# Side-chain recognition between a nanobody and a Uma2 family endonuclease

The starting design was a 125-residue nanobody that sat with its CDR2 and CDR3 loops against a Uma2 family endonuclease from Acidobacteriota. All structures and binding effects described here were inferred by computation, and none was measured.

Target sequence: MDLAVKWQELMINPFFQDIPYKVELNKFGLILMSPASNRYGILQFKVGREIERKKKGGIIITECSILTNEGVRIAHVAWASDEFITEFGEITPYPKSPEICVEIKSTANSKAEMEEKTRLYLEKGALEVWIVDEYGKVNFFSHTGKIKKSKIVENFKL

Starting nanobody: QVQLVESGGGSVQAGGSLRLSCAASGKTLSDYNVGWFRQAPGKEREGVAALFTDTGYRYYADSVKGRFTVSLDNAKNTVYLQMNSLKPEDTALYYCAAGDKKYAGVVYPDGVAYWGQGTQVTVSA

Computed backbone of the complex, before any changes:
């Protein structure tokens, strides 16, 4: 099954454009749905704003779709370098992860779900994956594991 | 073991009403997304109505919006489809479905966990 093609078909389906759910695909092409919330919107904006204040160049993408090894996943916030955007533009889903992917954890998400997404984004080329936990604390990860602070966005602070 | 048993189908003249029921045993339907599909002869099975039980959001196919209503009675562990202003085009075998809350299975069949056996609805002109 070509998951990128299935993703394109979903993105033009009117049902998925106006529902209060985040939509993803697993590796078998099953459509995953999770409820959206205003907490996600607020944190997405705050994270994106702080990245732009501290990091010159590149672009912030909210609800960034990425074709991973286990299906299409949506990072709540991504930062993509100018080089990434030159290569991939507005392709949907991206075939590689932008350099930074940020996930906002809700109480409905398990720790295992966040660890899986972290692994998937790193496998697809992310340099850092950030998890904003249910208390608003930002945890940073690289291929070496958890790190104390971002090496890409100096002095990032929510 | 989980069983979904539909009832309430039958024959009706155009403009009439029917209420389909789907009683569940073995599982509590409020732990799932629930919905209704239909299949007319020679056509693919299509989603008709769904209730996303974690948010209360209801989906309806364009062809039935304003005429059909899906609901869940938790005490009876039963999902209903109220069908008003029925048209001959609504003639089909109607299936109850339950799916994991993580999937859109009650809109698309791929993620449906449990199917009923179906109940026939026939609408004559």
């Amino acid at each position: 099954m070509d998951l990128a093609v299935k993703w394109q078909e979903l993105m033009i389906n009117p049902f998925f454009q106006d529902i209060p759910y985040k939509v993803e695909l697993n590796k078998f092409g099953l459509i995953l749905m999770s409820p959206a919330s205003n907490r996600y919107g607020i944190l997405q904006f705050k994270v994106g704003r702080e990245i732009e204040r501290k990091k010159k160049g590149g672009i912030i993408i909210t609800e960034c779709s990425i074709l991973t090894n286990e299906g299409v996943r949506i990072a709540h916030v991504a930062w993509a370098s100018d080089e990434f955007i030159t290569e991939f533009g507005e392709i949907t889903p991206y075939p590689k992860s932008p350099e930074i992917c940020v996930e906002i954890k809700s109480t409905a998400n398990s720790k295992a779900e966040m660890e899986e997404k972290t692994r998937l984004y790193l496998e697809k080329g992310a340099l850092e994956v950030w998890i904003v936990d249910e208390y608003g604390k930002v945890n940073f990860f690289s291929h070496t594991g958890k790190i104390k602070k971002s090496k890409i966005v100096e002095n990032f602070k929510l | 073991q989980v069983q979904l048993v539909e009832s309430g189908g039958g024959s009706v003249q155009a403009g009439g009403s029917l209420r389909l029921s789907c009683a569940a045993s073995g599982k509590t339907l409020s732990d799932y997304n629930v919905g209704w599909f239909r299949q007319a002869p020679g056509k693919e099975r299509e989603g008709v109505a769904a209730l996303f039980t974690d948010t209360g959001y209801r989906y309806y196919a364009d062809s039935v919006k304003g005429r059909f209503t899906v609901s869940l009675d938790n005490a009876k562990n039963t999902v209903y489809l109220q069908m008003n202003s029925l048209k001959p085009e609504d003639t089909a075998l109607y299936y109850c479905a339950a799916g994991d809350k993580k999937y859109a299975g009650v809109v698309y069949p791929d993620g449906v966990a449990y199917w009923g056996q179906g109940t026939q609805v026939t609408v004559s002109a």

Residues are numbered sequentially along each chain, without an antibody numbering scheme. In CDR2, Phe52 lay against target Phe15, Tyr21 and Met33, while Asp54 and Thr55 hydrogen-bonded to target Tyr21. Binder Tyr57 covered target Ile19 and Pro20, and binder Tyr59 met target Phe15.

In CDR3, Lys102 and Ala104 paired backbone to backbone with target strand residues Met33 and Ile31, respectively, and Lys102 formed a salt bridge with target Glu113. Between them, Tyr103 rested on target Leu30 and Leu32. Binder Val107 touched target Phe15, and binder Tyr108 hydrogen-bonded to target Asn13 while contacting Phe16 and Ile31. This design served as the first baseline, the best design so far against which a new one was judged.

## 1. Gly111→Glu

The substitution Gly111→Glu in CDR3 was predicted to destabilize binding. The glycine had no steady contact with the target, and the variant could not be placed with confidence, so the contacts offered no explanation. The baseline was kept.

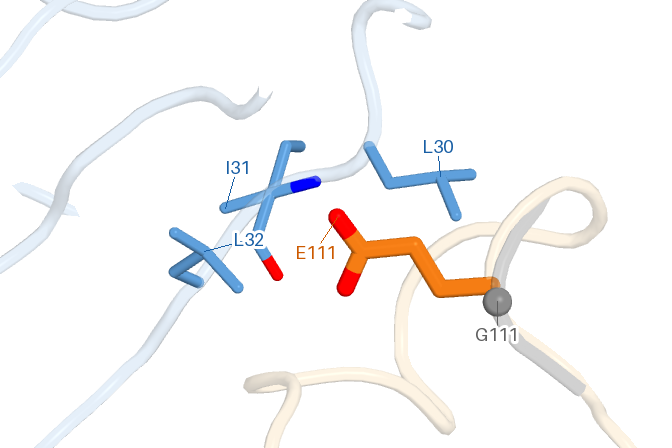
Gly111→Glu overlaid on the earlier pose, with the old residue in gray, the new side chain in orange and target Leu30, Ile31 and Leu32 in blue. In every panel, a dashed line is a polar contact in that particular model; the text goes by what most predictions agree on, which may be fewer bonds.

## 2. Phe52→Leu and Gly111→Arg

With Phe52→Leu and Gly111→Arg, predicted binding deteriorated relative to the baseline. No reliable pose emerged. Leucine may have filled the space among target Phe15, Tyr21 and Met33 less well than an aromatic ring, but its effect could not be separated from that of the arginine. Neither was retained.

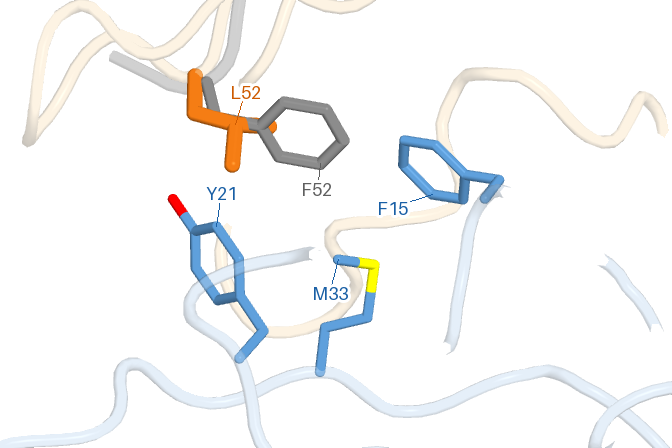
Phe52→Leu overlaid on the earlier pose, beside target Phe15, Tyr21 and Met33.

## 3. Tyr103→Ser

Given Tyr103→Ser in CDR3, binding was expected to diminish. The tyrosine had lain across target Leu30 and Leu32, whereas the serine design found no convincing placement. A small polar side chain probably could not cover these nonpolar strand residues, and tyrosine stayed.

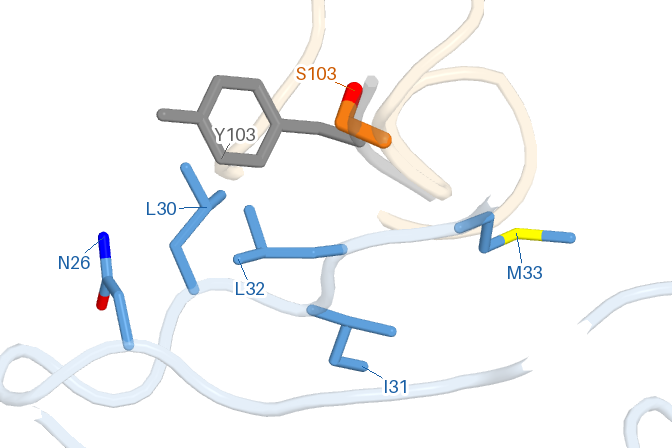
Tyr103→Ser with target Asn26 and Leu30 through Met33.

## 4. Asp54→Glu and Tyr57→Thr

For Asp54→Glu with Tyr57→Thr, both in CDR2, the computed verdict was stabilizing. Position 54 exchanged its hydrogen bond to target Tyr21 for packing against Pro35. Thr57 preserved the contacts with target Ile19 and Pro20 and also reached Phe15, although binder Val107 lost touch with that ring.

The extra methylene of glutamate may have supplied useful reach, and the compact threonine may have fitted the target loop more easily. Neither could be credited alone, and both entered the new baseline.

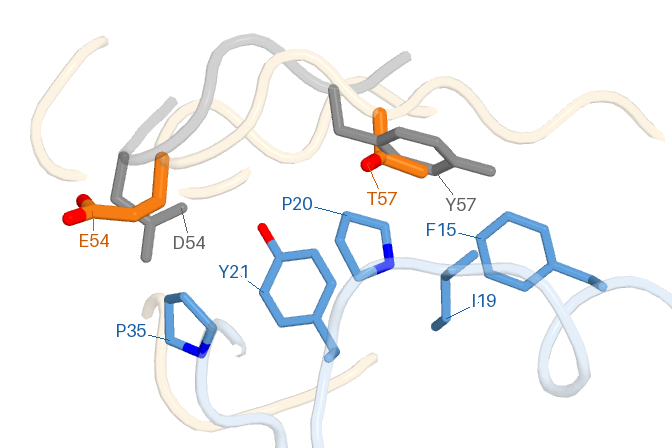
Asp54→Glu and Tyr57→Thr with target Phe15, Ile19, Pro20, Tyr21 and Pro35.

## 5. Thr55→Trp and Tyr59→Arg

After Thr55→Trp and Tyr59→Arg, modelled binding remained about level with the baseline. Like threonine, Trp55 lay against target Pro20 and Tyr21. It also reached Pro35, hydrogen-bonded to the Pro20 backbone and used its own backbone to bond to Tyr21. Arg59 kept the contact with target Phe15, added Ile19 and bonded to the backbone of Gln17 and Asp18.

Elsewhere, binder Ala50 met target Phe15, and binder Phe52 and Glu54 gained backbone hydrogen bonds to Tyr21. However, binder Phe52 and Thr57 left target Phe15, and binder Tyr108 left Phe16. Gains and losses may have cancelled, and the pair was not adopted.

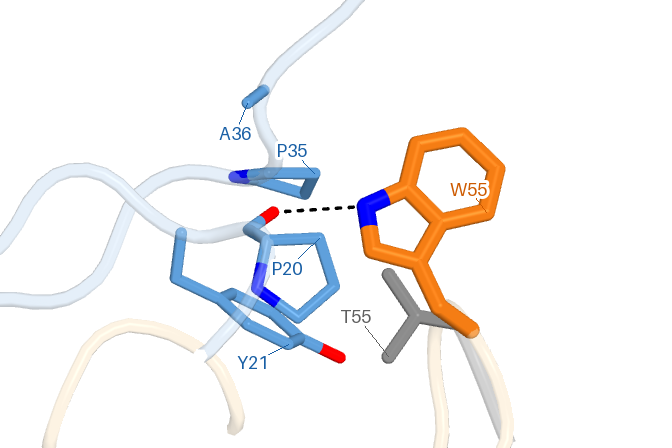
Thr55→Trp with target Pro20, Tyr21, Pro35 and Ala36.

## 6. Thr55→Val and Thr57→Tyr

Given Thr55→Val and Thr57→Tyr, binding was expected to be greatly diminished. No dependable pose was obtained. Valine resembles threonine in shape but lacks a hydroxyl to offer target Tyr21, while tyrosine restored bulk beside target Phe15, Ile19 and Pro20. Tyr57 had been accommodated in the starting design, which cast some suspicion on valine, yet Trp55 had also lacked the hydroxyl. The cause remained unresolved, and both threonines stayed.

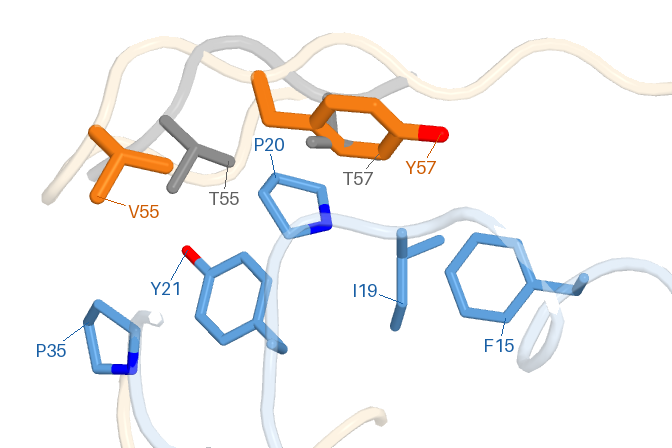
Thr55→Val and Thr57→Tyr with target Phe15, Ile19, Pro20, Tyr21 and Pro35.

## 7. Tyr103→His

The substitution Tyr103→His was predicted to be roughly neutral for binding. Histidine rested on target Leu30 and Leu32 just as tyrosine had. Set beside the serine result, this suggested that a flat ring mattered here, even a smaller and more polar one. The baseline did not change.

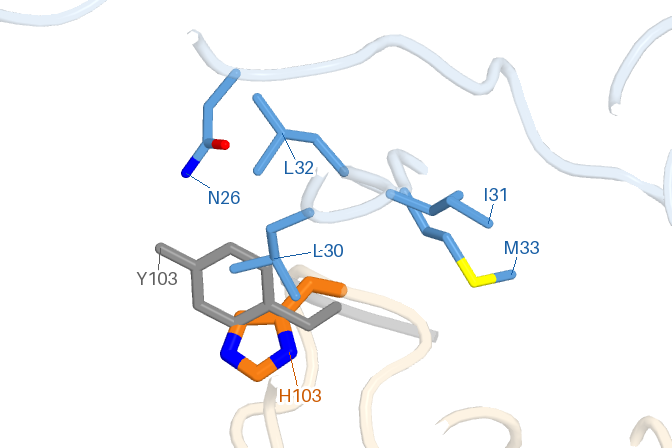
Tyr103→His with target Asn26 and Leu30 through Met33.

## 8. Tyr59→Gln

With Tyr59→Gln in CDR2, predicted binding improved on the baseline. Tyrosine had simply leaned on target Phe15. Glutamine maintained that contact, added Ile19 and hydrogen-bonded to the backbone of Phe15 and Gln17. A flexible amide plausibly suited this loop, whose main chain offered polar partners among nonpolar side chains.

Binder Ala50 and Ala61 also came against target Phe15 as Phe52 and Thr57 withdrew from it. Binder Thr55 gained a backbone hydrogen bond to target Tyr21, and binder Tyr108 lost contact with Phe16. Gln59 was carried forward.

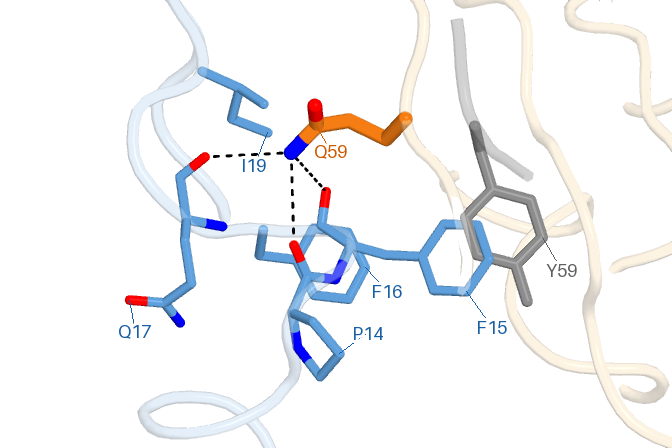
Tyr59→Gln with target Pro14 through Gln17 and Ile19.

## 9. Tyr108→Leu

Given Tyr108→Leu in CDR3, weaker binding was expected. Tyrosine had hydrogen-bonded to target Asn13 and pressed against Ile31, but leucine only grazed them. Binder framework residue Asp62 also lost its contact with target Pro14. The site appeared to need the reach and polar tip that leucine lacks, so Tyr108 remained.

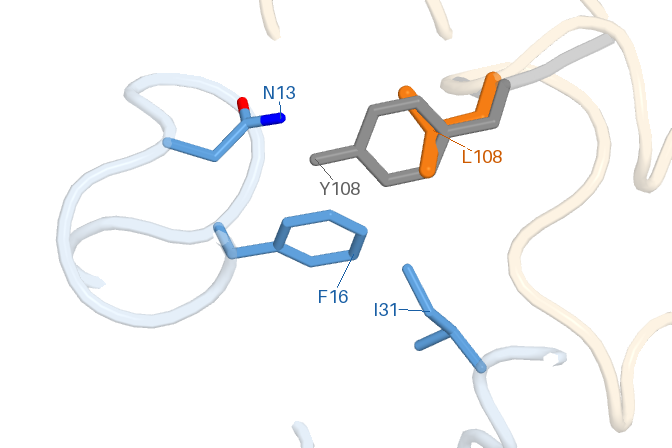
Tyr108→Leu with target Asn13, Phe16 and Ile31.

## 10. Val107→Tyr

For Val107→Tyr in CDR3, the computed verdict was destabilizing. In this baseline, valine touched both Phe15 and Phe16 of the target, whereas tyrosine touched only Phe15. Binder Phe52 and Tyr108 regained target Phe15 and Phe16, respectively, but binder Ala61 lost Phe15. The larger ring may have disturbed a close fit around the two phenylalanines, and valine was kept.

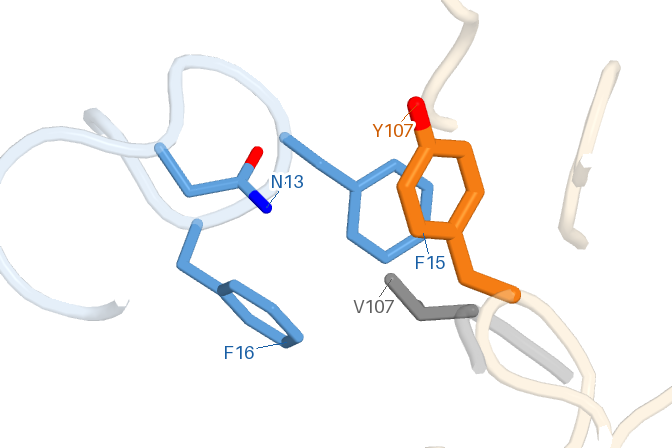
Val107→Tyr with target Asn13, Phe15 and Phe16.

## 11. Ala104→Ser

After Ala104→Ser in CDR3, modelled binding persisted essentially unchanged. Serine reproduced the contacts of alanine with target Phe16, Ile31 and Met33, including the main-chain hydrogen bond to Ile31. Either small residue seemed to fit, with no evident benefit from the hydroxyl. Alanine stayed in the baseline.

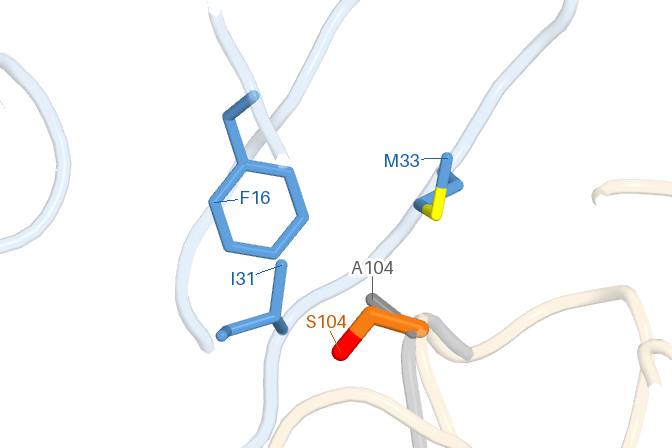
Ala104→Ser with target Phe16, Ile31 and Met33.

## 12. Ala50→Asp

Given Ala50→Asp in CDR2, much weaker binding was expected. The alanine had sat against target Phe15, and the aspartate design yielded no trustworthy pose. Burying a carboxylate against a nonpolar ring would probably strip away its water without providing a polar partner. The substitution was dropped.

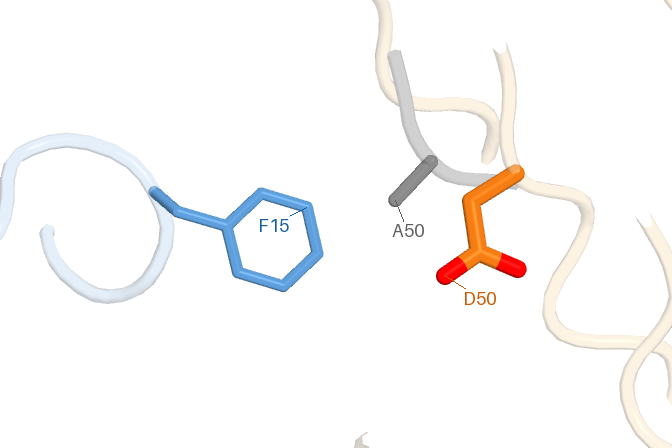
Ala50→Asp beside target Phe15.

## 13. Phe52→Ala

The substitution Phe52→Ala in CDR2 was predicted to be strongly destabilizing. The phenylalanine had bridged target Tyr21 and Met33, and without it the complex could not be modelled confidently. Because this substitution came alone, it implicated position 52 directly: a methyl group probably left a gap that the ring had filled. Phe52 was retained.

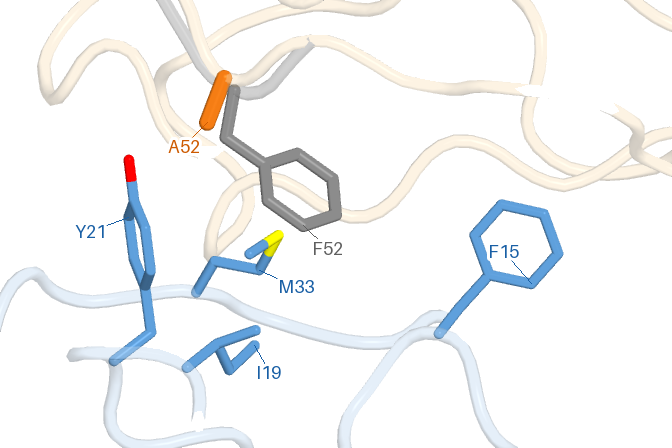
Phe52→Ala overlaid on the earlier pose, beside target Phe15, Ile19, Tyr21 and Met33.

## 14. Gly111→Glu

With Gly111→Glu, now made in the current baseline, predicted binding improved. Glycine had only brushed target Leu30. Glutamate lay against target Ile31 and hydrogen-bonded to its backbone, and binder Tyr103 gained contact with Ile31 as well, plausibly securing CDR3 along the strand. Glu111 was carried forward.

The same substitution had been unfavorable in design 1. The two backgrounds differed only at binder positions 54, 57 and 59, so the CDR2 changes may have seated the nanobody in a way that let glutamate find its partner.

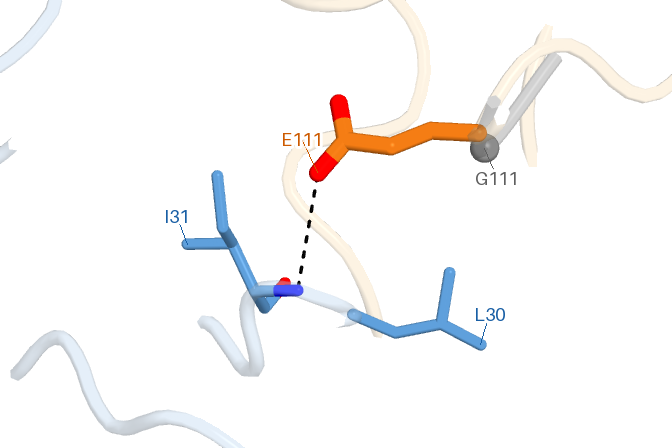
Gly111→Glu with target Leu30 and Ile31.

## 15. Ala50→Pro and Tyr103→Glu

Given Ala50→Pro and Tyr103→Glu, binding was expected to fall sharply. The design had no well-defined pose. Proline could have distorted the binder backbone beside target Phe15, while glutamate put a charge where a ring had covered target Leu30, Ile31 and Leu32. Either or both might have been responsible, and neither was kept.

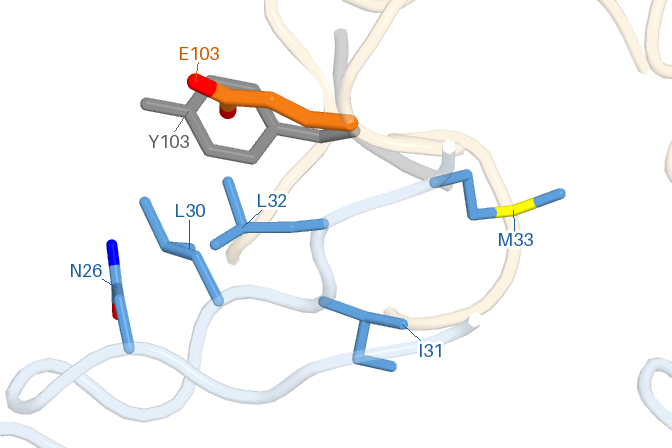
Tyr103→Glu overlaid on the earlier pose, beside target Asn26 and Leu30 through Met33.

## 16. Tyr103→Phe

For Tyr103→Phe, the computed verdict was approximately neutral. Phenylalanine preserved the packing against target Leu30, Ile31 and Leu32, suggesting that the ring did the work and the hydroxyl was dispensable. The baseline kept tyrosine.

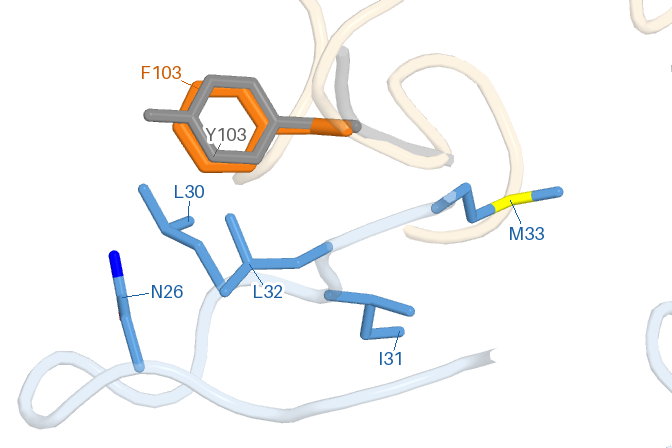
Tyr103→Phe with target Asn26 and Leu30 through Met33.

## The final design and the preferences of the target

Design 14 was the best overall. It carried Asp54→Glu, Tyr57→Thr, Tyr59→Gln and Gly111→Glu, and its confidently modelled interface was predicted to bind far better than that of the starting design.

Final nanobody: QVQLVESGGGSVQAGGSLRLSCAASGKTLSDYNVGWFRQAPGKEREGVAALFTETGTRQYADSVKGRFTVSLDNAKNTVYLQMNSLKPEDTALYYCAAGDKKYAGVVYPDEVAYWGQGTQVTVSA

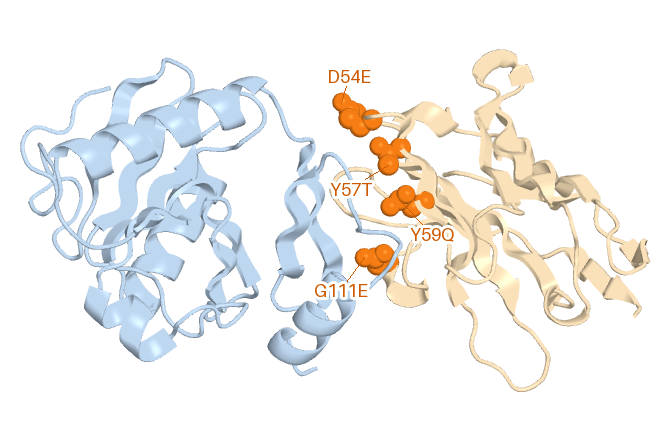
The final complex, with the target in pale blue, the binder in pale orange and the side chains that differ from the start as orange spheres.

The predictions favored a binder that set aromatic rings against the target strands: phenylalanine at position 52 against target Tyr21 and Met33, and tyrosine, phenylalanine or histidine at 103 over target Leu30 and Leu32. Binder positions 102 and 104 supplied backbone pairing, with alanine or serine acceptable at 104. Around target Phe15 and Phe16, the compact, nonpolar Ala50 and Val107 of the binder were preferred.

Polar groups were favored where they combined packing with hydrogen bonding: binder Gln59 at the target loop backbone, Tyr108 at target Asn13, and Glu111 at target Ile31, the last only after CDR2 had changed. Binder Glu54 and Thr57 were supported as a pair, with Thr55 retained against target Tyr21.

The predictions argued against removing the ring at binder position 52, 103 or 108, placing aspartate at 50, enlarging 107 to tyrosine, or combining Val55 with Tyr57.